A minibinder against Pseudomonas aeruginosa holo-ACP synthase

The starting design was a 79-residue minibinder whose two helices lay across the β-strands of holo-ACP synthase from Pseudomonas aeruginosa. All structures and effects on binding described here were computed, not observed in experiments.

Target sequence: MPESIIKGHGLDIVDVDEFATLFSGEKITFLSRYFTEKELSATPNDQRRFSRLAGRFAAKEATLKALMTAWGDGVSFTDVEILNHSTGAPWVRLHRKLDALAKDKGISEFHISISHTEKLAVASSIAISAS

Starting design: SMSKEEEIEQLEQVIETAEESEEELEDLIEELKEELEEVKGDPEERKPVEKLLKKVKKMLKEAREARYMAKKNKERLQQ

The two are predicted to dock like this:
């Protein structure tokens, strides 16, 4: 990475089974409250769907912690969008109030790491200023 | 733009959150090591746990590095 200044750090650990129960049955329609259409369409609808989504959920939580702020008051999970480069590496797009907040704090990018099994998802987020 | 005092406070928050993450990651590493003992002799159950353990150890190194860099930057601002 080029020369950078650390502006924030966050970590989140998600139990995949507990995560999946939030969307069981009729609650499957609630996915759009937490993920954008782009995020949902990029996640294959197979047996690993929920471990992959839990990984993105953990990354959103880790990123919010790195921003040192909280959900609510006009800040939603879809305001932290976790996307992938063609290489498969994750990256973060911020929206609305969170984009403004990151700019005010001098943050230019986030370094995201995500890993998961069928049972557990872990993500870290490091907010960086490239100066 | 941020004042020097605001930058120091931000760096102190990075140090604190990195330390909290290090503790959580250290605990998770111990839990994963215990899980590997429970599934020894079954490669299909061992592989995903081993992969996660390697990644979690890398996350721990990154958190430690973030804490170190924040401490150095804070020291520079306080000179």
């Amino acid at each position: 990475m080029p020369e950078s200044i650390i502006k924030g750090h966050g970590l989140d650990i998600v139990d995949v089974d507990e995560f999946a129960t939030l969307f069981s049955g009729e609650k499957i329609t609630f996915l759009s409250r937490y993920f954008t259409e782009k995020e949902l369409s990029a996640t294959p609808n197979d047996q690993r769907r929920f471990s992959r989504l839990a990984g993105r959920f953990a990354a959103k939580e880790a990123t919010l912690k790195a921003l040192m702020t909280a959900w609510g008051d006009g800040v939603s999970f879809t305001d932290v969008e976790i996307l992938n480069h063609s290489t498969g590496a994750p990256w973060v797009r911020l929206h609305r109030k969170l984009d403004a907040l990151a700019k005010d704090k001098g943050i230019s990018e986030f370094h995201i790491s995500i890993s998961h099994t069928e049972k557990l998802a872990v993500a870290s987020s490091i907010a960086i200023s490239a100066s | 733009s941020m004042s020097k005092e605001e930058e120091i406070e931000q760096l102190e928050q990075v140090i604190e959150t990195a330390e909290e993450s290090e503790e959580e990651l250290e605990d998770l590493i111990e839990e994963l090591k215990e899980e590997l003992e429970e599934v020894k002799g079954d490669p299909e159950e061992r592989k995903p746990v081993e992969k996660l353990l390697k990644k979690v150890k890398k996350m721990l190194k990154e958190a430690r590095e973030a804490r170190y860099m924040a401490k150095k930057n804070k020291e520079r601002l306080q000179q």

On the binder's first helix, V14 rested against target I6 and K7, T17 and S21 hydrogen-bonded to target H9, and S21, E24 and L25 gathered around target L11. The second helix set L52, K55 and M59 against the target's S113–S124 stretch, and M69 against its I6. Each variant was made from, and compared with, the best design so far. Swaps always refer to binder residues.

1. L25V shortened a first-helix leucine that lay against target L11. The variant ranked far worse. Valine still reached L11, but binder L28 lost target L120 and other contacts shifted, suggesting that the shorter side chain changed how the helices sat.

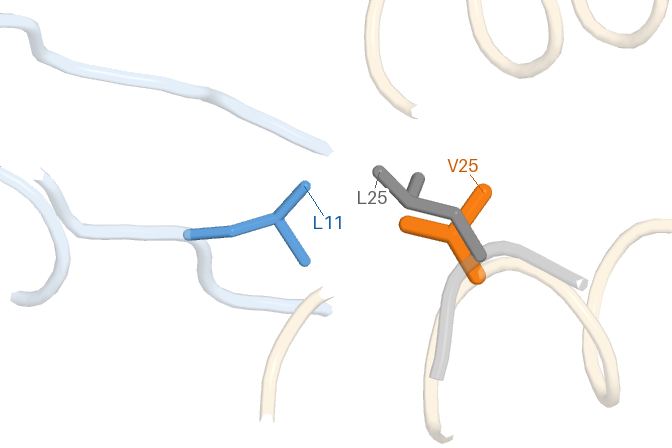
L25V beside target L11, with the old side chain in gray, the new one in orange and target residues in blue. Throughout, dashed lines are the polar contacts of just the one model drawn; only those that persist from model to model count as bonds in the text.

2. A63N replaced a second-helix alanine that grazed target H9. The predicted loss was large. Asparagine hydrogen-bonded to H9, while binder T17 and S21 lost their bonds to it. The larger side chain probably disturbed the polar arrangement around this histidine.

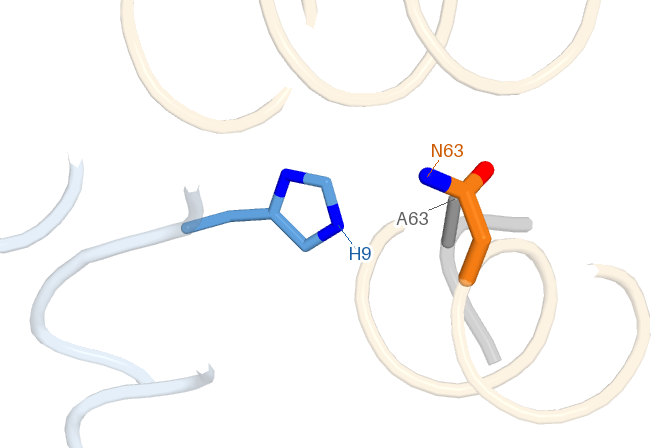
A63N beside target H9.

3. T17E put an acid on the first helix, where threonine hydrogen-bonded to the backbone of target H9. The swap was predicted to be neutral and was not kept. Glutamate preserved the bond and added contact with target H9 and M68, apparently to little advantage.

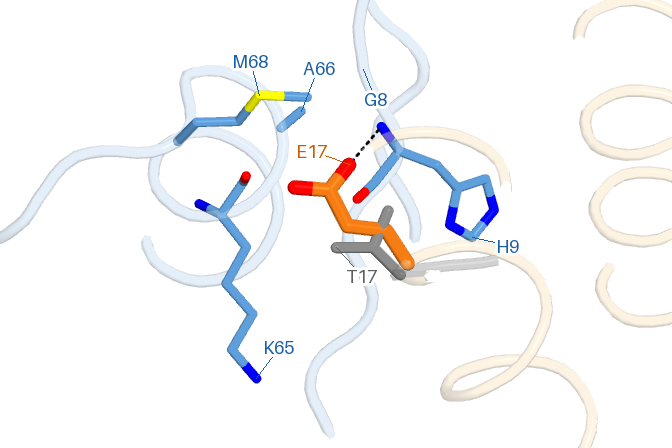
T17E with target G8, H9, K65, A66 and M68.

4. E24F exchanged a first-helix glutamate touching target L11 for an aromatic residue. The modelled interaction became much weaker. Phenylalanine leaned on target I13 instead, so the rigid ring may have been unable to lie along L11 as the flexible glutamate had.

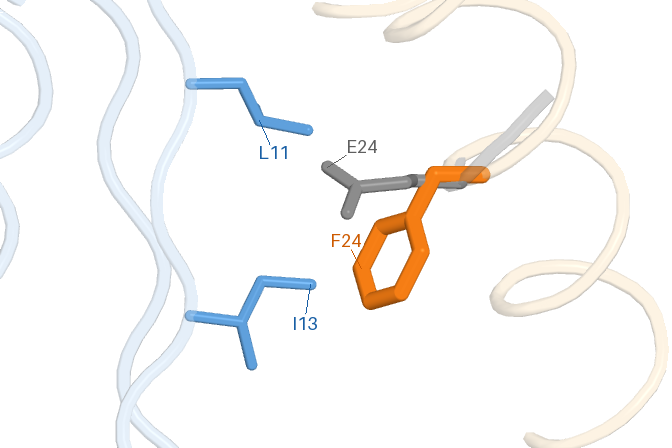
E24F with target L11 and I13.

5. E24Q and L28E moved a negative charge one turn along the first helix, at positions touching target L11 and L120 respectively. The pair was predicted to be strongly deleterious. Both contacts survived, leaving the result unexplained. A charge beside hydrophobic L120 may have been costly, but neither swap was tried alone.

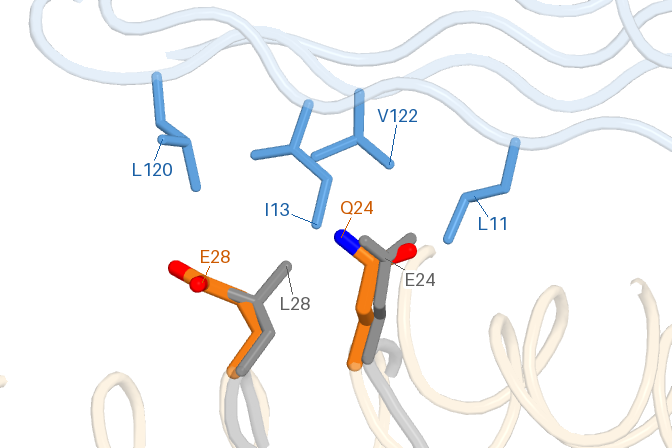
E24Q and L28E with target L11, I13, L120 and V122.

6. S21N lengthened a first-helix serine that hydrogen-bonded to target H9 and touched target L11. It ranked better and became the best design so far. Asparagine kept both interactions and also nestled against H9. Binder T17 lost its hydrogen bond, but binder N73 now bonded to the backbone of target S4 and I6 and touched target I5. The amide may have seated the binder so that its second helix could engage that strand.

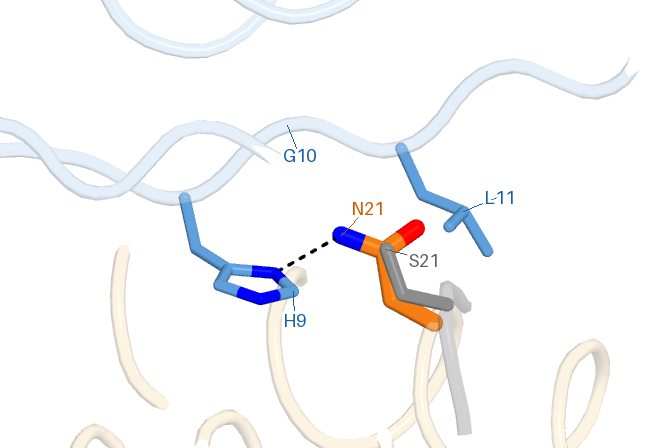
S21N with target H9, G10 and L11.

7. L25V, at the contact with target L11, was paired with M59Y, at a second-helix methionine spanning target S113, I114 and V122–S124. By the model, this variant was far less likely to bind. Tyrosine hydrogen-bonded to S113, while binder E62 lost its own bond there and binder V14 and E24 lost hydrophobic contacts. L25V had already caused a large predicted loss alone, so the tyrosine's share was unclear.

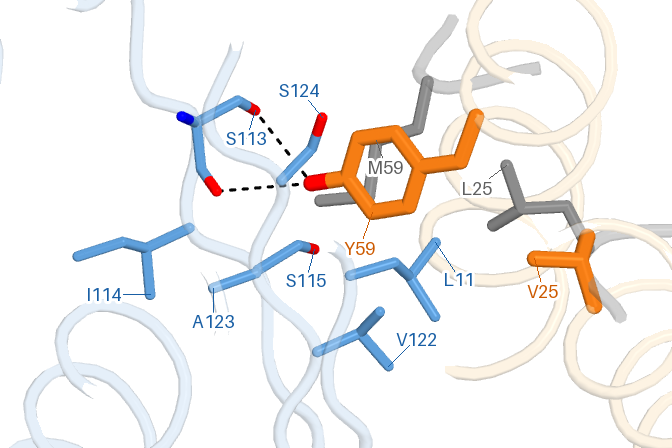
L25V and M59Y with target L11, S113–S115 and V122–S124.

8. L25F enlarged the leucine against target L11, and E62Q neutralized a second-helix glutamate hydrogen-bonded to target S113. A large predicted loss followed. The ring reached target L11, I13 and V122, but binder E24 came off L11, and glutamine did not keep the S113 bond. Crowding, the missing bond or both may have been responsible.

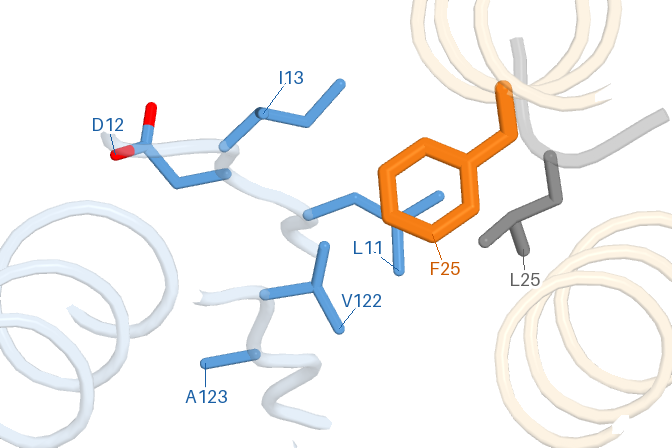
L25F with target L11, D12, I13, V122 and A123.

9. Q79S changed the binder's last residue, which had no lasting contact with the target. The ranking was essentially unchanged, and the swap was dropped. Serine found no partner either, as might be expected at a loose chain end.

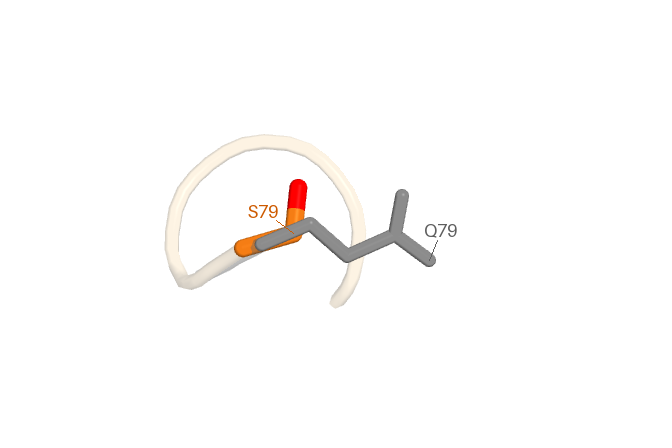
Q79S, with no target residue near enough to draw.

10. V14A trimmed the valine against target I6 and K7, while N73S shortened the asparagine bonded to the backbone of target S4 and I6. Together they greatly weakened the modelled interaction. Both new residues only skimmed the target, and those backbone bonds disappeared. A new hydrogen bond from binder Q10 to target K7 apparently could not compensate.

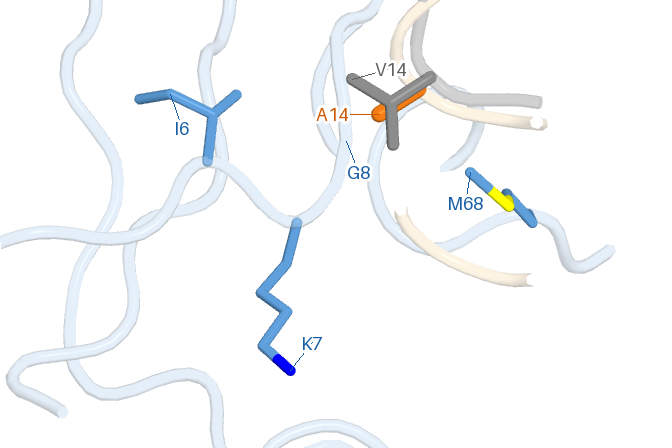
V14A with target I6, K7, G8 and M68.

11. L25R and L52V replaced a leucine on each helix, the first touching target L11 and the second target S115, T117 and L120. The variant ranked far worse. It could not be placed reliably on the target, so its contacts were unknown. A charge facing hydrophobic L11 was one plausible cause.

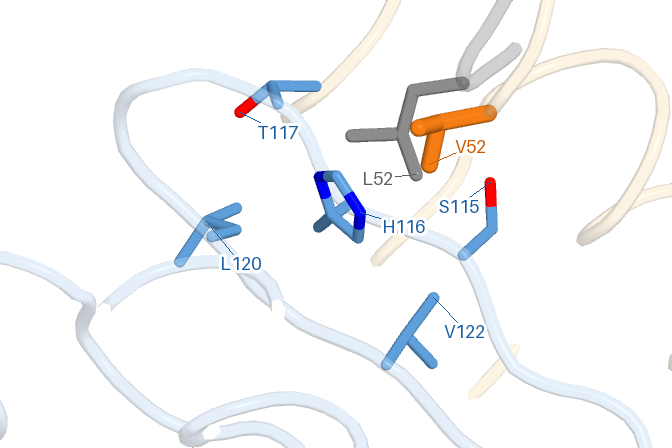
L52V with target S115, H116, T117, L120 and V122.

12. E24I put a branched hydrophobic residue in place of the glutamate, which by now touched target L11 and I13. This was predicted to be deleterious. Isoleucine retained only L11. As with phenylalanine, added hydrophobicity seemed a poor substitute for a long, flexible, polar side chain.

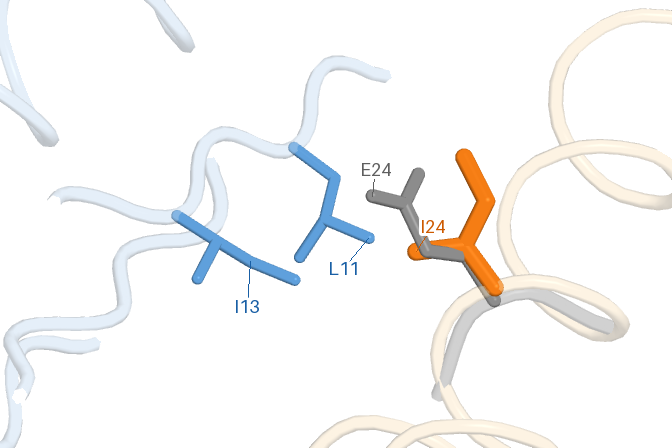
E24I with target L11 and I13.

13. A63L enlarged the alanine at the fringe of target H9. The model made binding much less likely. Leucine pressed against H9, but binder M69 lost target I6, and binder N73 lost target S4 and I5. Since asparagine had also fared poorly here, size was the likely problem.

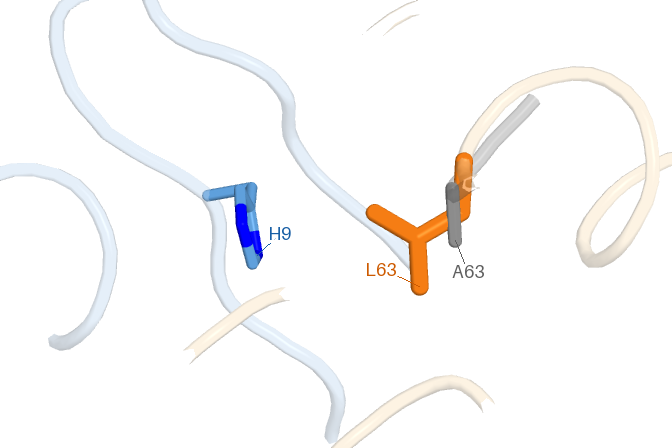
A63L beside target H9.

14. E62D shortened the glutamate bonded to target S113, and M69I replaced the methionine lying on target I6. The pair brought a predicted gain, and both swaps were carried forward. Aspartate only brushed target S113 and I126, while isoleucine kept I6 and binder A70 joined it there. A closer fit around I6 may have helped, though the two swaps were not separated.

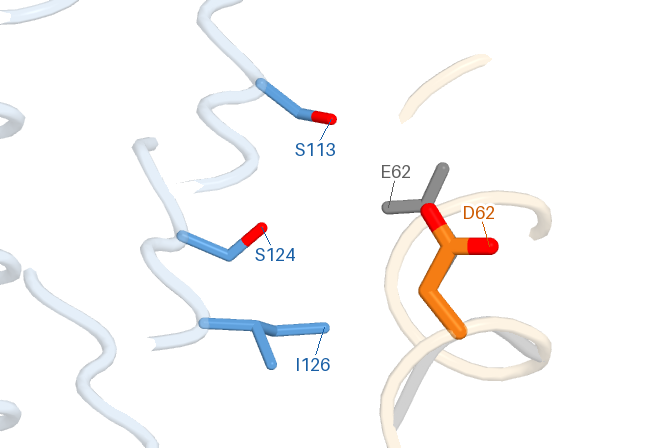
E62D with target S113, S124 and I126.

15. L25F, at the contact with target L11, came with K72H, at a second-helix lysine that had no regular target partner. The modelled interaction weakened sharply. Phenylalanine still touched L11 and histidine stayed free, but binder A66, A70 and N73 lost contacts with target I126, I6 and S4 respectively. The ring may have tilted the binder, although an effect of K72H could not be excluded.

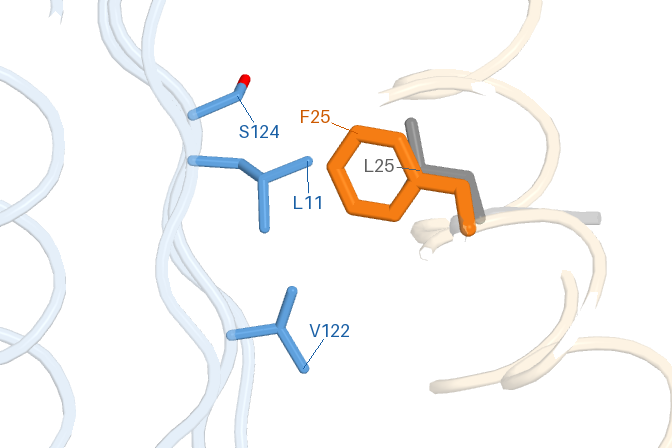
L25F with target L11, V122 and S124.

16. A18L enlarged a first-helix alanine that just reached target H9, and K55D reversed the charge of a lysine resting on target S115. The pair was predicted to be beneficial and gave the new best design so far. Leucine settled against H9, and aspartate hydrogen-bonded to S115. Binder D62 gained a bond to target H111 and binder R76 met target E3, while contacts with target M68, L120 and A123 were reduced. Either the fuller cover of H9 or the new polar contacts could account for the gain.

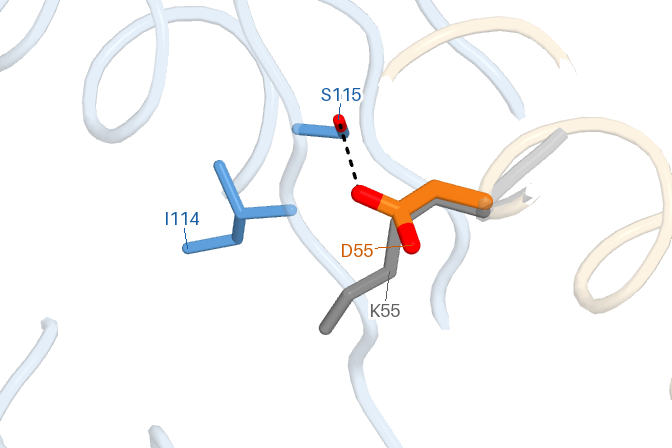
K55D with target I114 and S115.

17. S3T altered a loop residue with no settled target contact, and R76Q replaced a second-helix arginine that formed a salt bridge with target E3. The predicted effect was neutral, and neither swap was kept. Threonine remained unengaged and glutamine scarcely reached E3, suggesting that this peripheral salt bridge contributed little.

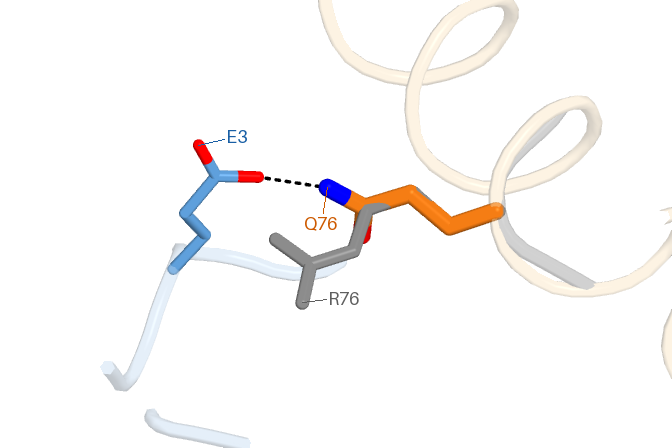
R76Q beside target E3.

18. E24K and R76E reversed two charges, at the glutamate along target L11 and I13 and at the arginine paired with target E3. The variant ranked about level and was not carried forward. Lysine kept L11, while the new glutamate lost touch with the target. Position 24 seemed to accept either charge on a long, flexible side chain, and the salt bridge again looked dispensable.

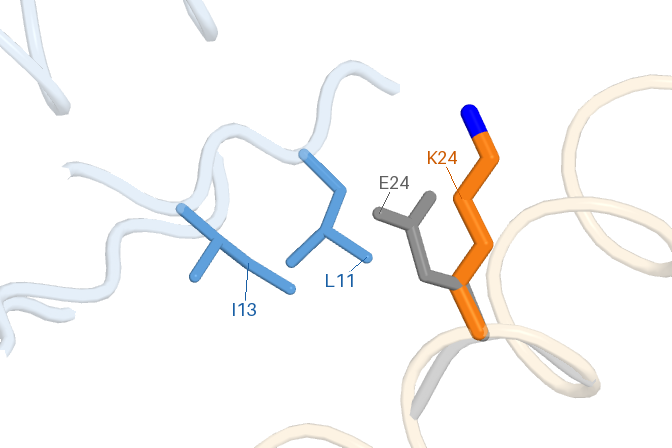
E24K with target L11 and I13.

The best design overall was variant 16, carrying A18L, S21N, K55D, E62D and M69I. It ranked far better than the starting design, and its interface was predicted with confidence.

Final design: SMSKEEEIEQLEQVIETLEENEEELEDLIEELKEELEEVKGDPEERKPVEKLLKDVKKMLKDAREARYIAKKNKERLQQ

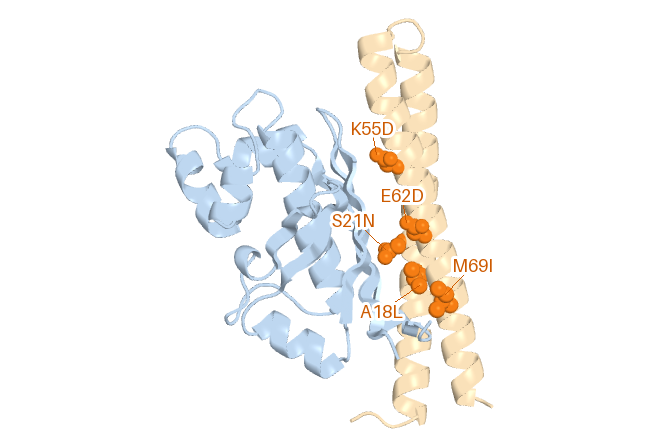
The final complex, with the target in pale blue, the binder in pale orange and side chains that differ from the start as orange spheres.

The predictions favored a binder that covered the target's exposed hydrophobic strand residues with aliphatic side chains and met the polar groups between them with hydrogen bonds. On the first helix, that meant V14 against target I6, L18 and the N21 amide at target H9, L25 against target L11, and L28 against target V122. Position 24 did best with a long, flexible, charged side chain.

On the second helix, the favored design laid hydrophobic L52 and M59 across the target's S113–S124 stretch and grouped A66, I69 and A70 around target I6. Short acids at 55 and 62 bonded to target S115 and H111, and N73 bonded to the backbone of target S4 and I6. Of the retained swaps, only S21N was tested alone, so the others were supported only as pairs.

The predictions disfavored enlarging binder A63, making position 24 hydrophobic, and trimming V14 and N73 together. Every variant that replaced L25 ranked far worse, as did the one that placed an acid at 28. A new local contact was often a poor trade when it unseated other parts of the helices.